Substitutions in a minibinder for an Arc family protein

The target is an Arc family DNA-binding protein from Aeromonas.

Target sequence: MSQQLKPYPLRMPDEMREKLQGFAAIYGRSLNAEIVNRLELSLMNQSQLPTLIDANRAKELATAARQQLPMLIMDKVITEINRSISHGHNGAYVDLNEFELEFLSEEHFEKILEPVTKKLADAGYTVEDLNVGSMSIDF

Starting binder, 66 residues: MSEAEKRELYKIGMKLAPPTIKEAYDKGLYPEAKPIMKRMRDALRRGDVEGFRRAYRELQELVARN

Here is the predicted structure of the unmutated complex.
């Protein structure tokens, strides 16, 4: 029988806890699972000695990573828009290559980008070109 | 060329061009870059590799002279 994880007391701002609880509810998993998935994904990106995880766990983490993509993409979009504004420009180009979206199904790509493009449209931006590698934005 | 092959070509081309397009935008050249970008996209959609290469070279030249 595998070793059960010991509790670790963790303090976090109430707003952060509420956001994580909301995501956990939307994705159908416990708050603890939501937190552990996010931390495990973060550590995998920094590891020099990778470990082989079980395939079912890998599937769970891949799903969790896809679920985080809309927020990560939106963060980059906002960063690039703000940089363009600071230079007095009325257009921004967001390089999406780091997200490797071309390897996702067309269905996953569309579901990931829909909340991003909706937020931009609601805020009055024009998305001129959107593809697996980039997004151009006019304002 | 099949529809599936055109979609794959479009993905490949639109992965190649972004660093140059971003440089054009960073230099504020987006008004001049946009018609070139449209020709690049249109060429990829019709499977016209040579048309894509010509437009991409034009974009590189725009960036280089500015």
């Amino acid at each position: 029988m595998s070793q059960q994880l010991k509790p670790y007391p963790l303090r976090m701002p109430d707003e952060m806890r509420e956001k994580l609880q909301g995501f956990a509810a939307i994705y159908g998993r416990s708050l603890n699972a939501e937190i552990v998935n996010r931390l495990e994904l973060s550590l995998m990106n920094q590891s020099q000695l990778p470990t082989l995880i079980d395939a079912n766990r890998a599937k769970e983490l891949a799903t969790a990573a896809r679920q985080q993509l809309p927020m990560l993409i939106m963060d980059k979009v906002i960063t690039e828009i703000n940089r363009s504004i600071s230079h007095g420009h009325n257009g921004a180009y967001v390089d999406l290559n780091e997200f490797e979206l071309e390897f996702l199904s067309e269905e996953h790509f569309e579901k990931i980008l829909e909340p991003v493009t909706k937020k931009l449209a609601d805020a009055g931006y024009t998305v001129e070109d959107l593809n697996v590698g980039s997004m151009s934005i006019d304002f | 060329m099949s529809e599936a092959e055109k979609r794959e070509l479009y993905k490949i081309g639109m992965k190649l061009a972004p660093p140059t397009i971003k440089e054009a935008y960073d230099k504020g050249l987006y008004p001049e870059a946009k018609p070139i970008m449209k020709r690049m996209r249109d060429a990829l959609r019709r499977g016209d590799v040579e048309g894509f290469r010509r437009a991409y070279r034009e974009l590189q030249e725009l960036v280089a002279r500015n």

All structures and binding outcomes here are computed predictions, not measurements.

Q: Binder Y10, in the first helix, only grazes target D129 and N131. Would Y to F at position 10 make a stronger or a weaker candidate?

A: Neither; predicted binding is equivalent, and the starting design remains the baseline. F10 rests against target N131, and binder K11 settles against target E102. The tyrosine hydroxyl appears dispensable.

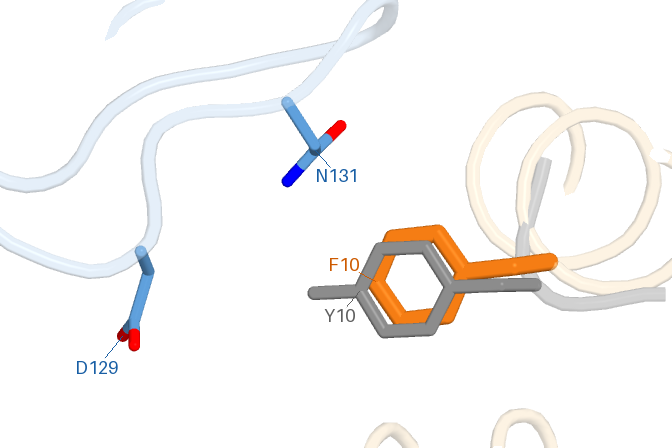
Y to F at position 10 near target D129 and N131, with the old side chain gray, the new one orange and target residues blue. These views use one predicted model apiece and draw its polar contacts as dashes; only those that persist from model to model count as bonds in the text.

Q: In the second helix, binder K34 and R41 form salt bridges with target D138 and D129, respectively. Does K to E at position 34, with R to H at position 41, help, hurt or change nothing?

A: It hurts predicted binding, and the baseline stays. No reliable complex emerges. Putting a negative charge opposite an aspartate could be responsible, but the substitutions are not separated here.

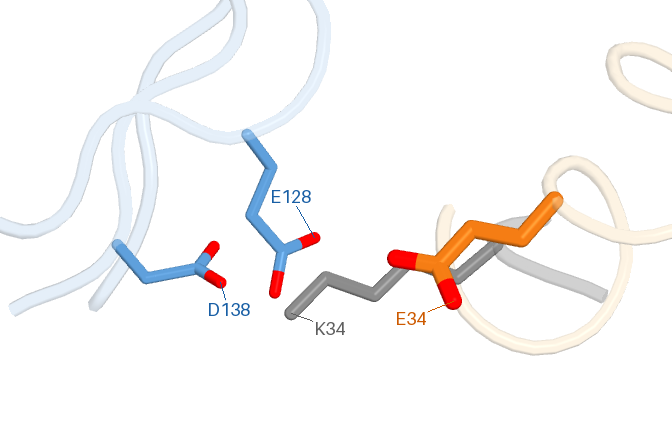
K to E at position 34, with target E128 and D138.

Q: Binder R41 pairs with target D129. Is R to M at position 41, alone, predicted to bind more strongly than the baseline?

A: No, equivalently, so it is not adopted. M41 makes no lasting contact with the target. That salt bridge seems expendable, which points suspicion toward position 34 in the previous candidate.

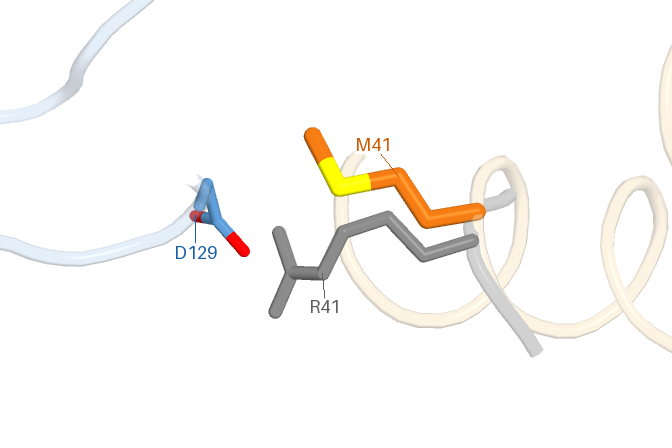
R to M at position 41, with target D129.

Q: Binder Y25, in the first helix, lies across target strand residues G91, A92 and Y93. Is binding enhanced by Y to L at position 25?

A: No, it is predicted to diminish, and the baseline holds. The binder's placement becomes uncertain. Glycine and alanine leave a strand fairly exposed, and a flat ring probably covers it better than branched leucine does.

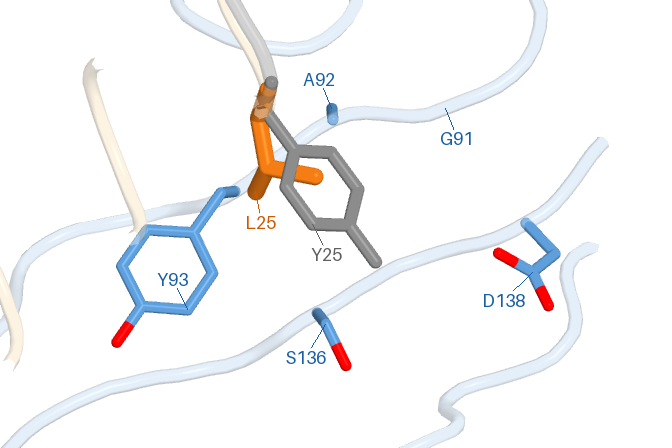
Y to L at position 25, overlaid on the baseline pose, with target G91, A92, Y93, S136 and D138.

Q: Binder K27 ends the first helix and G28 sits in the following loop, both just brushing target H89. What is expected of K to V at position 27 with G to A at position 28?

A: Binding is likely impaired, so neither is kept. No dependable pose is found, and such faint contacts do not explain why. Perhaps the turn needs glycine's flexibility.

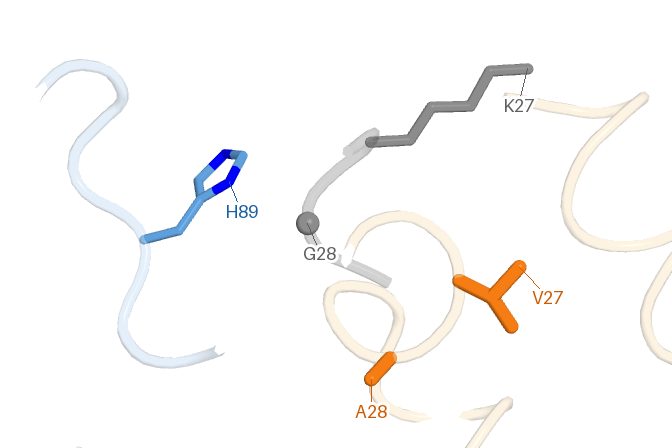
K to V at position 27 and G to A at position 28, overlaid on the baseline pose, with target H89.

Q: Binder K11 skims target E102 and V132, binder M14 leans on target N131, and binder K34 pairs with target D138. Would K to M at position 11, M to S at position 14 and K to A at position 34 make a stronger or a weaker candidate?

A: Weaker, by prediction, and the baseline stands. The complex is poorly defined. Serine offers less packing surface and alanine cannot form a salt bridge, so either might contribute.

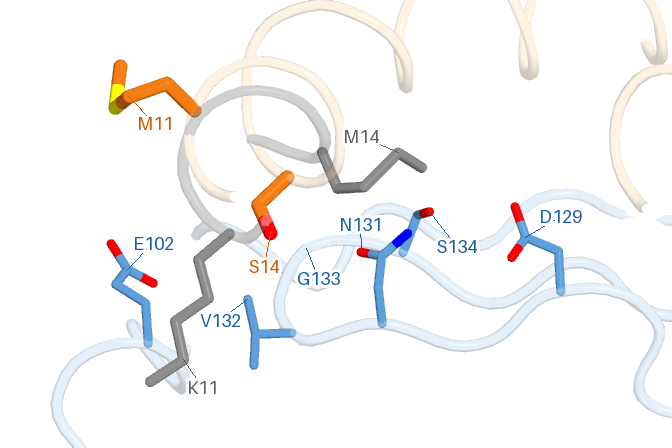
K to M at position 11 and M to S at position 14, with target E102, D129 and N131 through S134.

Q: Binder K22, in the first helix, touches target Y93 and pairs with E80, but lies near the positive R83. Binder R41 pairs with target D129. How do K to Q at position 22 and R to M at position 41 rate together?

A: They help predicted binding, and this becomes the baseline. Q22 keeps the Y93 contact, while M41 has no regular partner. Binder M14 and P18 reach target G133 and D95, respectively, and binder D26 no longer crowds the like-charged target E80. Since M41 alone was neutral, glutamine is the likelier cause: relieving repulsion from R83 may outweigh losing the salt bridge.

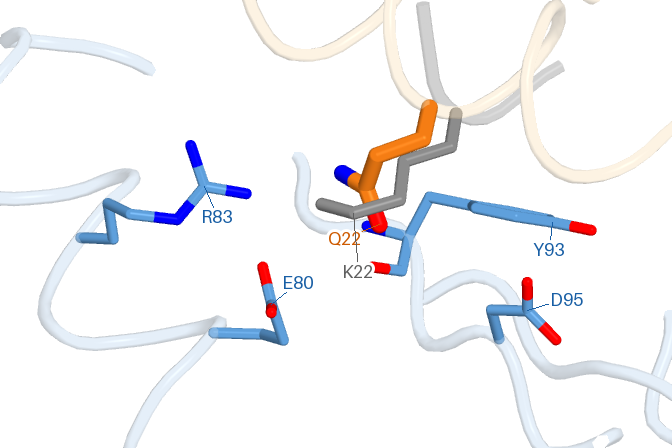
K to Q at position 22, with target E80, R83, Y93 and D95.

Q: Binder P18, in the first helix, now touches target Y93 and D95, while binder K34 bridges target E128 and D138. Does P to S at position 18 with K to V at position 34 give a stronger predicted binder?

A: No, a much weaker one, and the baseline is unchanged. No trustworthy pose appears. Valine cannot complement the acidic pair, a plausible cause, though serine's share is unknown.

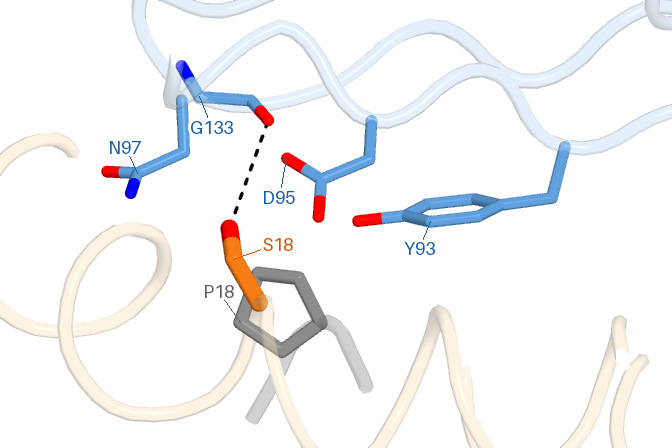
P to S at position 18, with target Y93, D95, N97 and G133.

Q: Binder K34 sits with its amine near target E128 and D138. Is binding enhanced by K to R at position 34?

A: No, predicted binding is greatly diminished, so lysine stays. The binder has no reliable placement despite keeping its charge. Geometry apparently matters too: arginine's broad, flat tip may not fit where lysine's compact amine does.

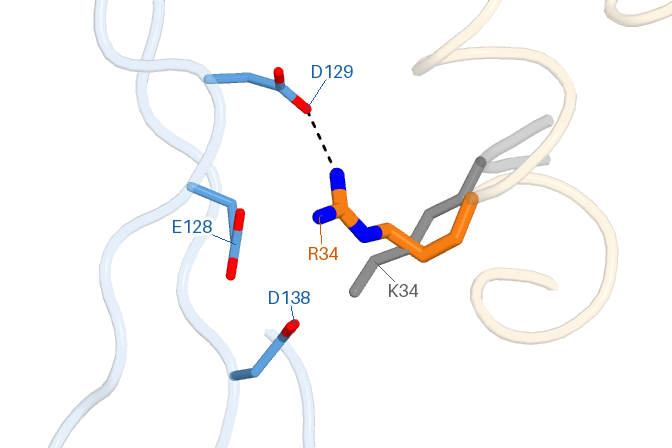
K to R at position 34, with target E128, D129 and D138.

Q: Binder M37, in the second helix, hardly reaches target Y93 and S136. What is expected of M to R at position 37?

A: Binding is likely improved, giving a new baseline. R37 lies against target Y93 and hydrogen bonds to S134 and the backbone of D129. Binder K38 gains a salt bridge with target D129, although the binder's M14 and P18 slip from target N131 and D95, respectively. Arginine's reach and hydrogen bond donors seem to suit polar groups that methionine leaves unused.

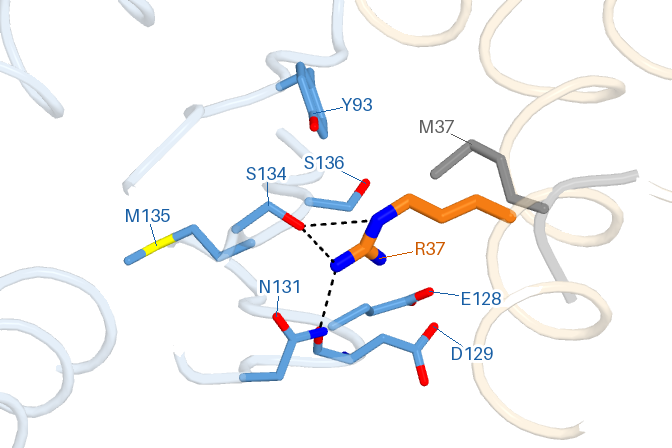
M to R at position 37, with target Y93, E128, D129, N131, S134, M135 and S136.

Q: Binder P18 touches target Y93, and binder K38 pairs with target D129. Binder Y30, in the second helix, covers target H89, N90 and G91 and hydrogen bonds to the N90 backbone. Would P to R at position 18, Y to K at position 30 and K to E at position 38 make a stronger or a weaker candidate?

A: Far weaker, the prediction says, and none is kept. The pose is unresolved. Losing the ring and turning a negative charge toward D129 are both plausible costs.

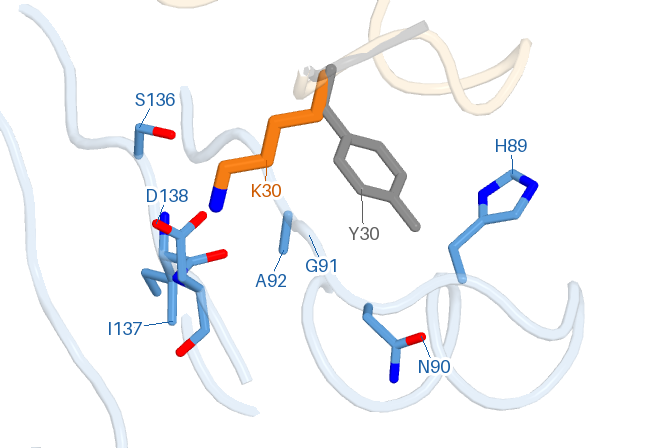
Y to K at position 30, overlaid on the baseline pose, with target H89 through A92 and S136 through D138.

Q: Binder P18 meets target Y93, and binder Y30 spans target H89 through G91. Does P to A at position 18 with Y to H at position 30 help, hurt or change nothing?

A: It hurts predicted binding badly, and the baseline remains. No convincing complex forms. Both side chains shrink, possibly leaving too little packing, but neither can be blamed individually.

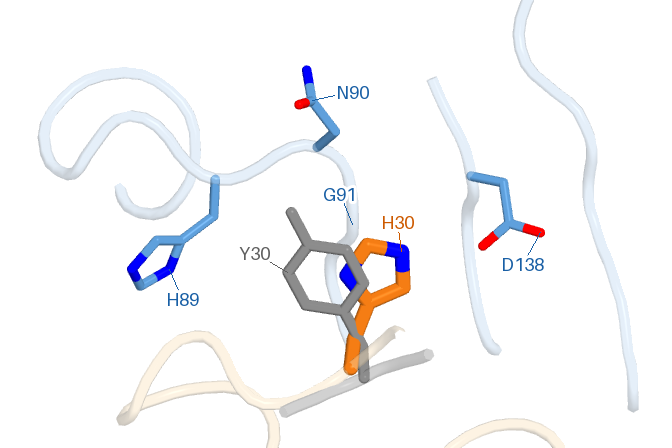
Y to H at position 30, with target H89, N90, G91 and D138.

Q: Binder K15, in the first helix, pairs with target E102, and binder K34 with target E128 and D138. Is K to N at position 15 with K to F at position 34 predicted to bind more strongly?

A: No, far more weakly, so both lysines stay. The docking is uncertain. Each helix loses a charged link to the target, and phenylalanine is probably ill suited to acidic neighbors.

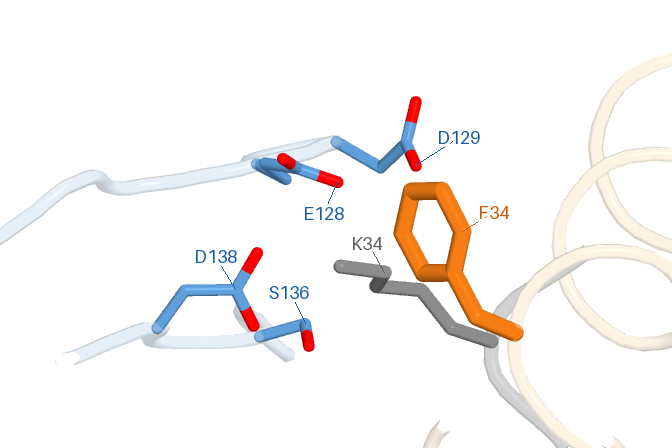
K to F at position 34, overlaid on the baseline pose, with target E128, D129, S136 and D138.

Q: Binder P18 touches target Y93, binder Y25 covers target G91 through Y93 and hydrogen bonds to S136, and binder D26 pairs with target R83. Is binding enhanced by P to E at position 18, Y to D at position 25 and D to E at position 26?

A: No, predicted binding drops sharply, and the baseline holds. No credible pose results. Losing Y25 is a natural suspect given the leucine result, though added negative charge near an acidic surface could also matter.

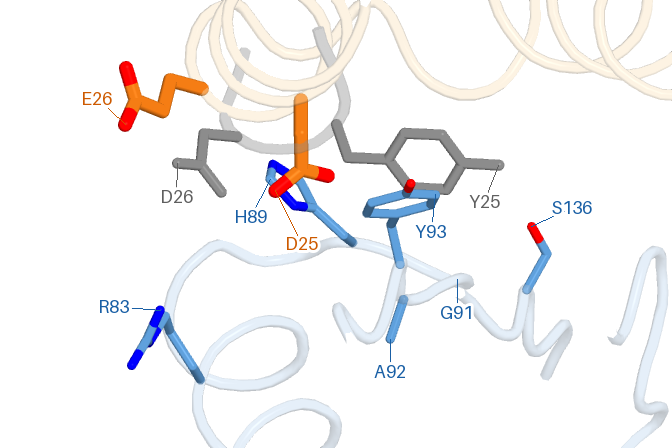
Y to D at position 25 and D to E at position 26, with target R83, H89, G91, A92, Y93 and S136.

Q: Binder Y30 lies along target H89 through G91, bonding to the N90 backbone. What is expected of Y to H at position 30 by itself?

A: Binding is likely impaired, and tyrosine stays. H30 still touches target N90 and G91, but loses H89 and shifts its hydrogen bond to the G91 backbone. The smaller ring seems to cover this loop less well.

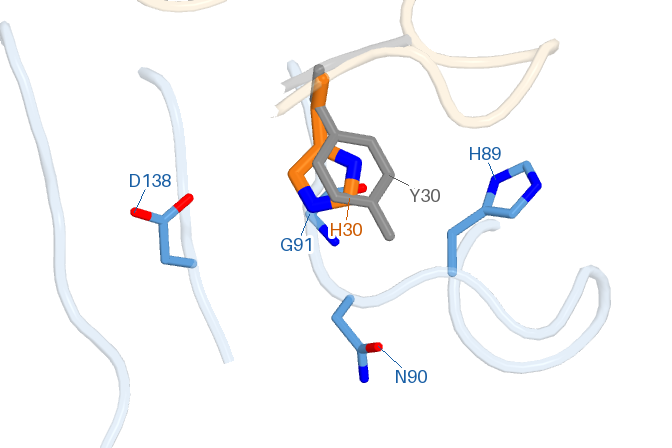
Y to H at position 30, with target H89, N90, G91 and D138.

Q: Binder K15 pairs with target E102, while binder P18 and I21 both press on target Y93. Would K to R at position 15, P to H at position 18 and I to V at position 21 make a stronger or a weaker candidate?

A: Much weaker in the prediction, leaving the baseline in place. The binder finds no clear position. Disturbed packing around Y93 could explain it, as could the bulkier charged tip.

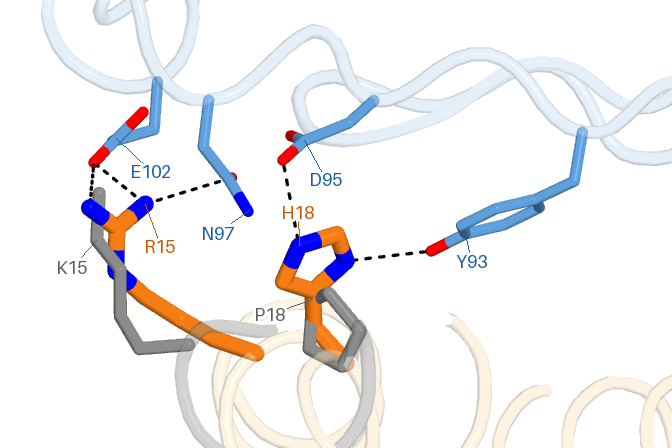
K to R at position 15 and P to H at position 18, with target Y93, D95, N97 and E102.

Q: Binder K15 forms a salt bridge with target E102, and binder Y30 sits on target H89 through G91. How do K to N at position 15 and Y to I at position 30 rate?

A: They hurt predicted binding severely and are dropped. N15 makes no persistent contact, and I30 touches target H89 and G91 without hydrogen bonding. Binder P18 and Y25 also lose target Y93 and G91, respectively, suggesting a wider loosening.

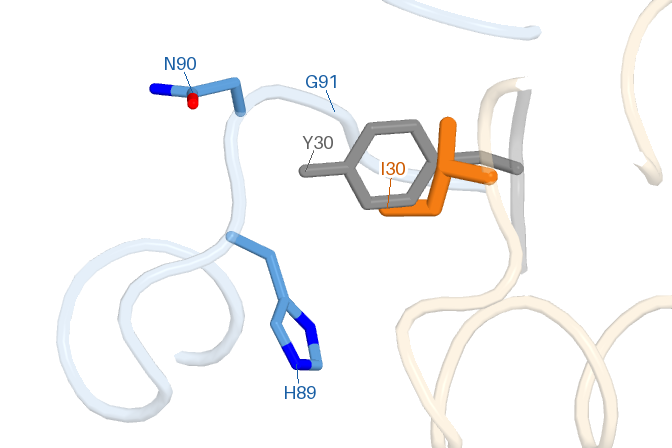
Y to I at position 30, with target H89, N90 and G91.

Q: Binder I12, in the first helix, has no regular target contact, whereas binder Y30 covers target H89 through G91. Does I to E at position 12 with Y to H at position 30 give a stronger predicted binder?

A: No, a far weaker one, and the baseline stays. H30 hydrogen bonds to the target's N90 and G91 backbone, E12 remains off the interface, and binder P18 loses target Y93. The drop exceeds that for histidine alone, so glutamate may act indirectly, perhaps by unsettling the binder's fold.

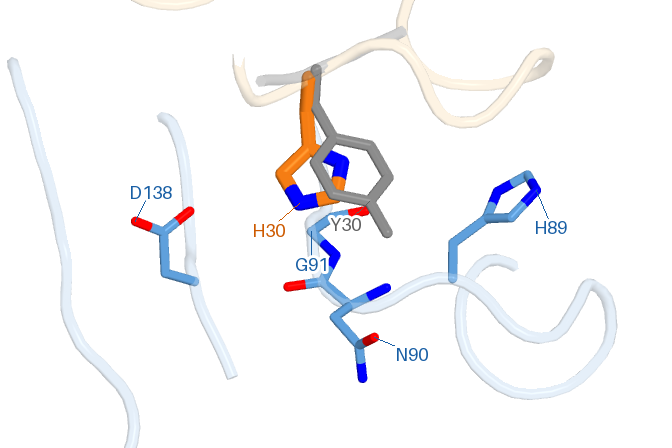
Y to H at position 30, with target H89, N90, G91 and D138.

Q: Binder Y10 grazes target N131 and V132, binder K11 brushes target F103, and binder P18 rests on target Y93. Is binding enhanced by Y to F at position 10, K to I at position 11 and P to A at position 18?

A: Yes, predicted binding is greatly enhanced, and this becomes the baseline. F10 settles on target N131 and I11 on E102, while A18 only skims Y93, D95 and N97. Binder R7 hydrogen bonds to the target's E102 backbone, and binder K15 and M41 meet target N97 and D129, respectively, though binder M14 loses a backbone hydrogen bond to N97. Nonpolar packing and the removal of a helix-distorting proline may seat the first helix better. Yet F10 was neutral earlier and A18 appeared in a much weaker candidate, so no single substitution earns the credit.

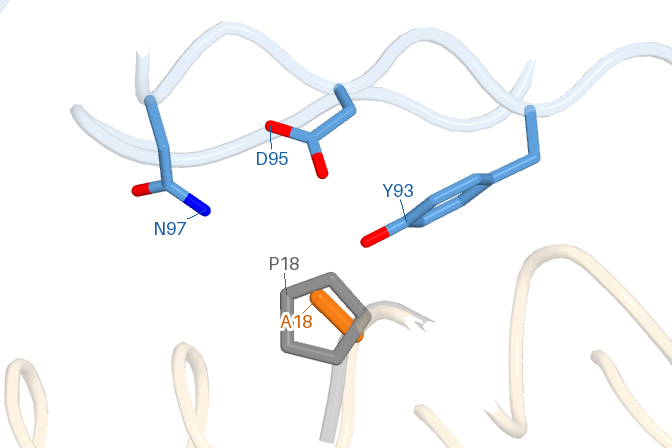
P to A at position 18, with target Y93, D95 and N97.

This last candidate is the best overall, with a confidently modelled interface and predicted binding far above the start. It carries F10, I11, A18, Q22, R37 and M41.

Final binder: MSEAEKRELFIIGMKLAAPTIQEAYDKGLYPEAKPIRKRMMDALRRGDVEGFRRAYRELQELVARN

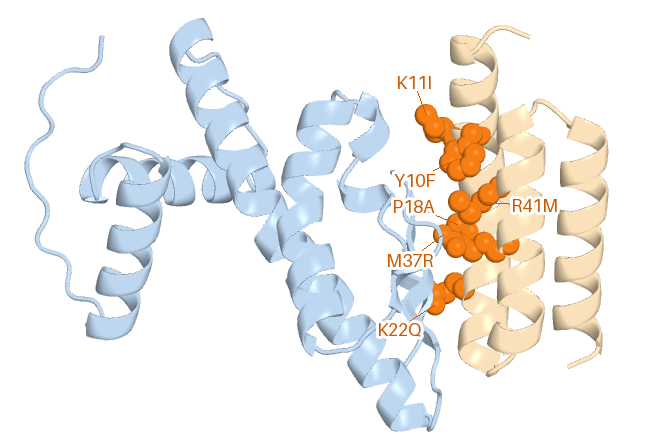
The final complex, with the target pale blue, the binder pale orange and side chains that differ from the start as orange spheres.

What does this target want from a binder? The predictions favor tyrosines at binder positions 25 and 30, covering the target from H89 to Y93. They favor lysine at 34, facing target E128 and D138, and arginine at 37, reaching target Y93, S134 and the D129 backbone. Neutral glutamine seems preferable to lysine at 22, near target R83, and nonpolar F10, I11 and A18 are favored as a set.

With less direct evidence, the predictions support keeping binder K15, D26 and K38 opposite target E102, R83 and D129, respectively, and binder I21 against target Y93. Position 41 does not appear to need a charge. They argue against smaller side chains at 25 or 30 and against replacing K34, even with arginine. They also counsel care with binder positions 12, 27 and 28, where little contact with the target does not guarantee a harmless substitution.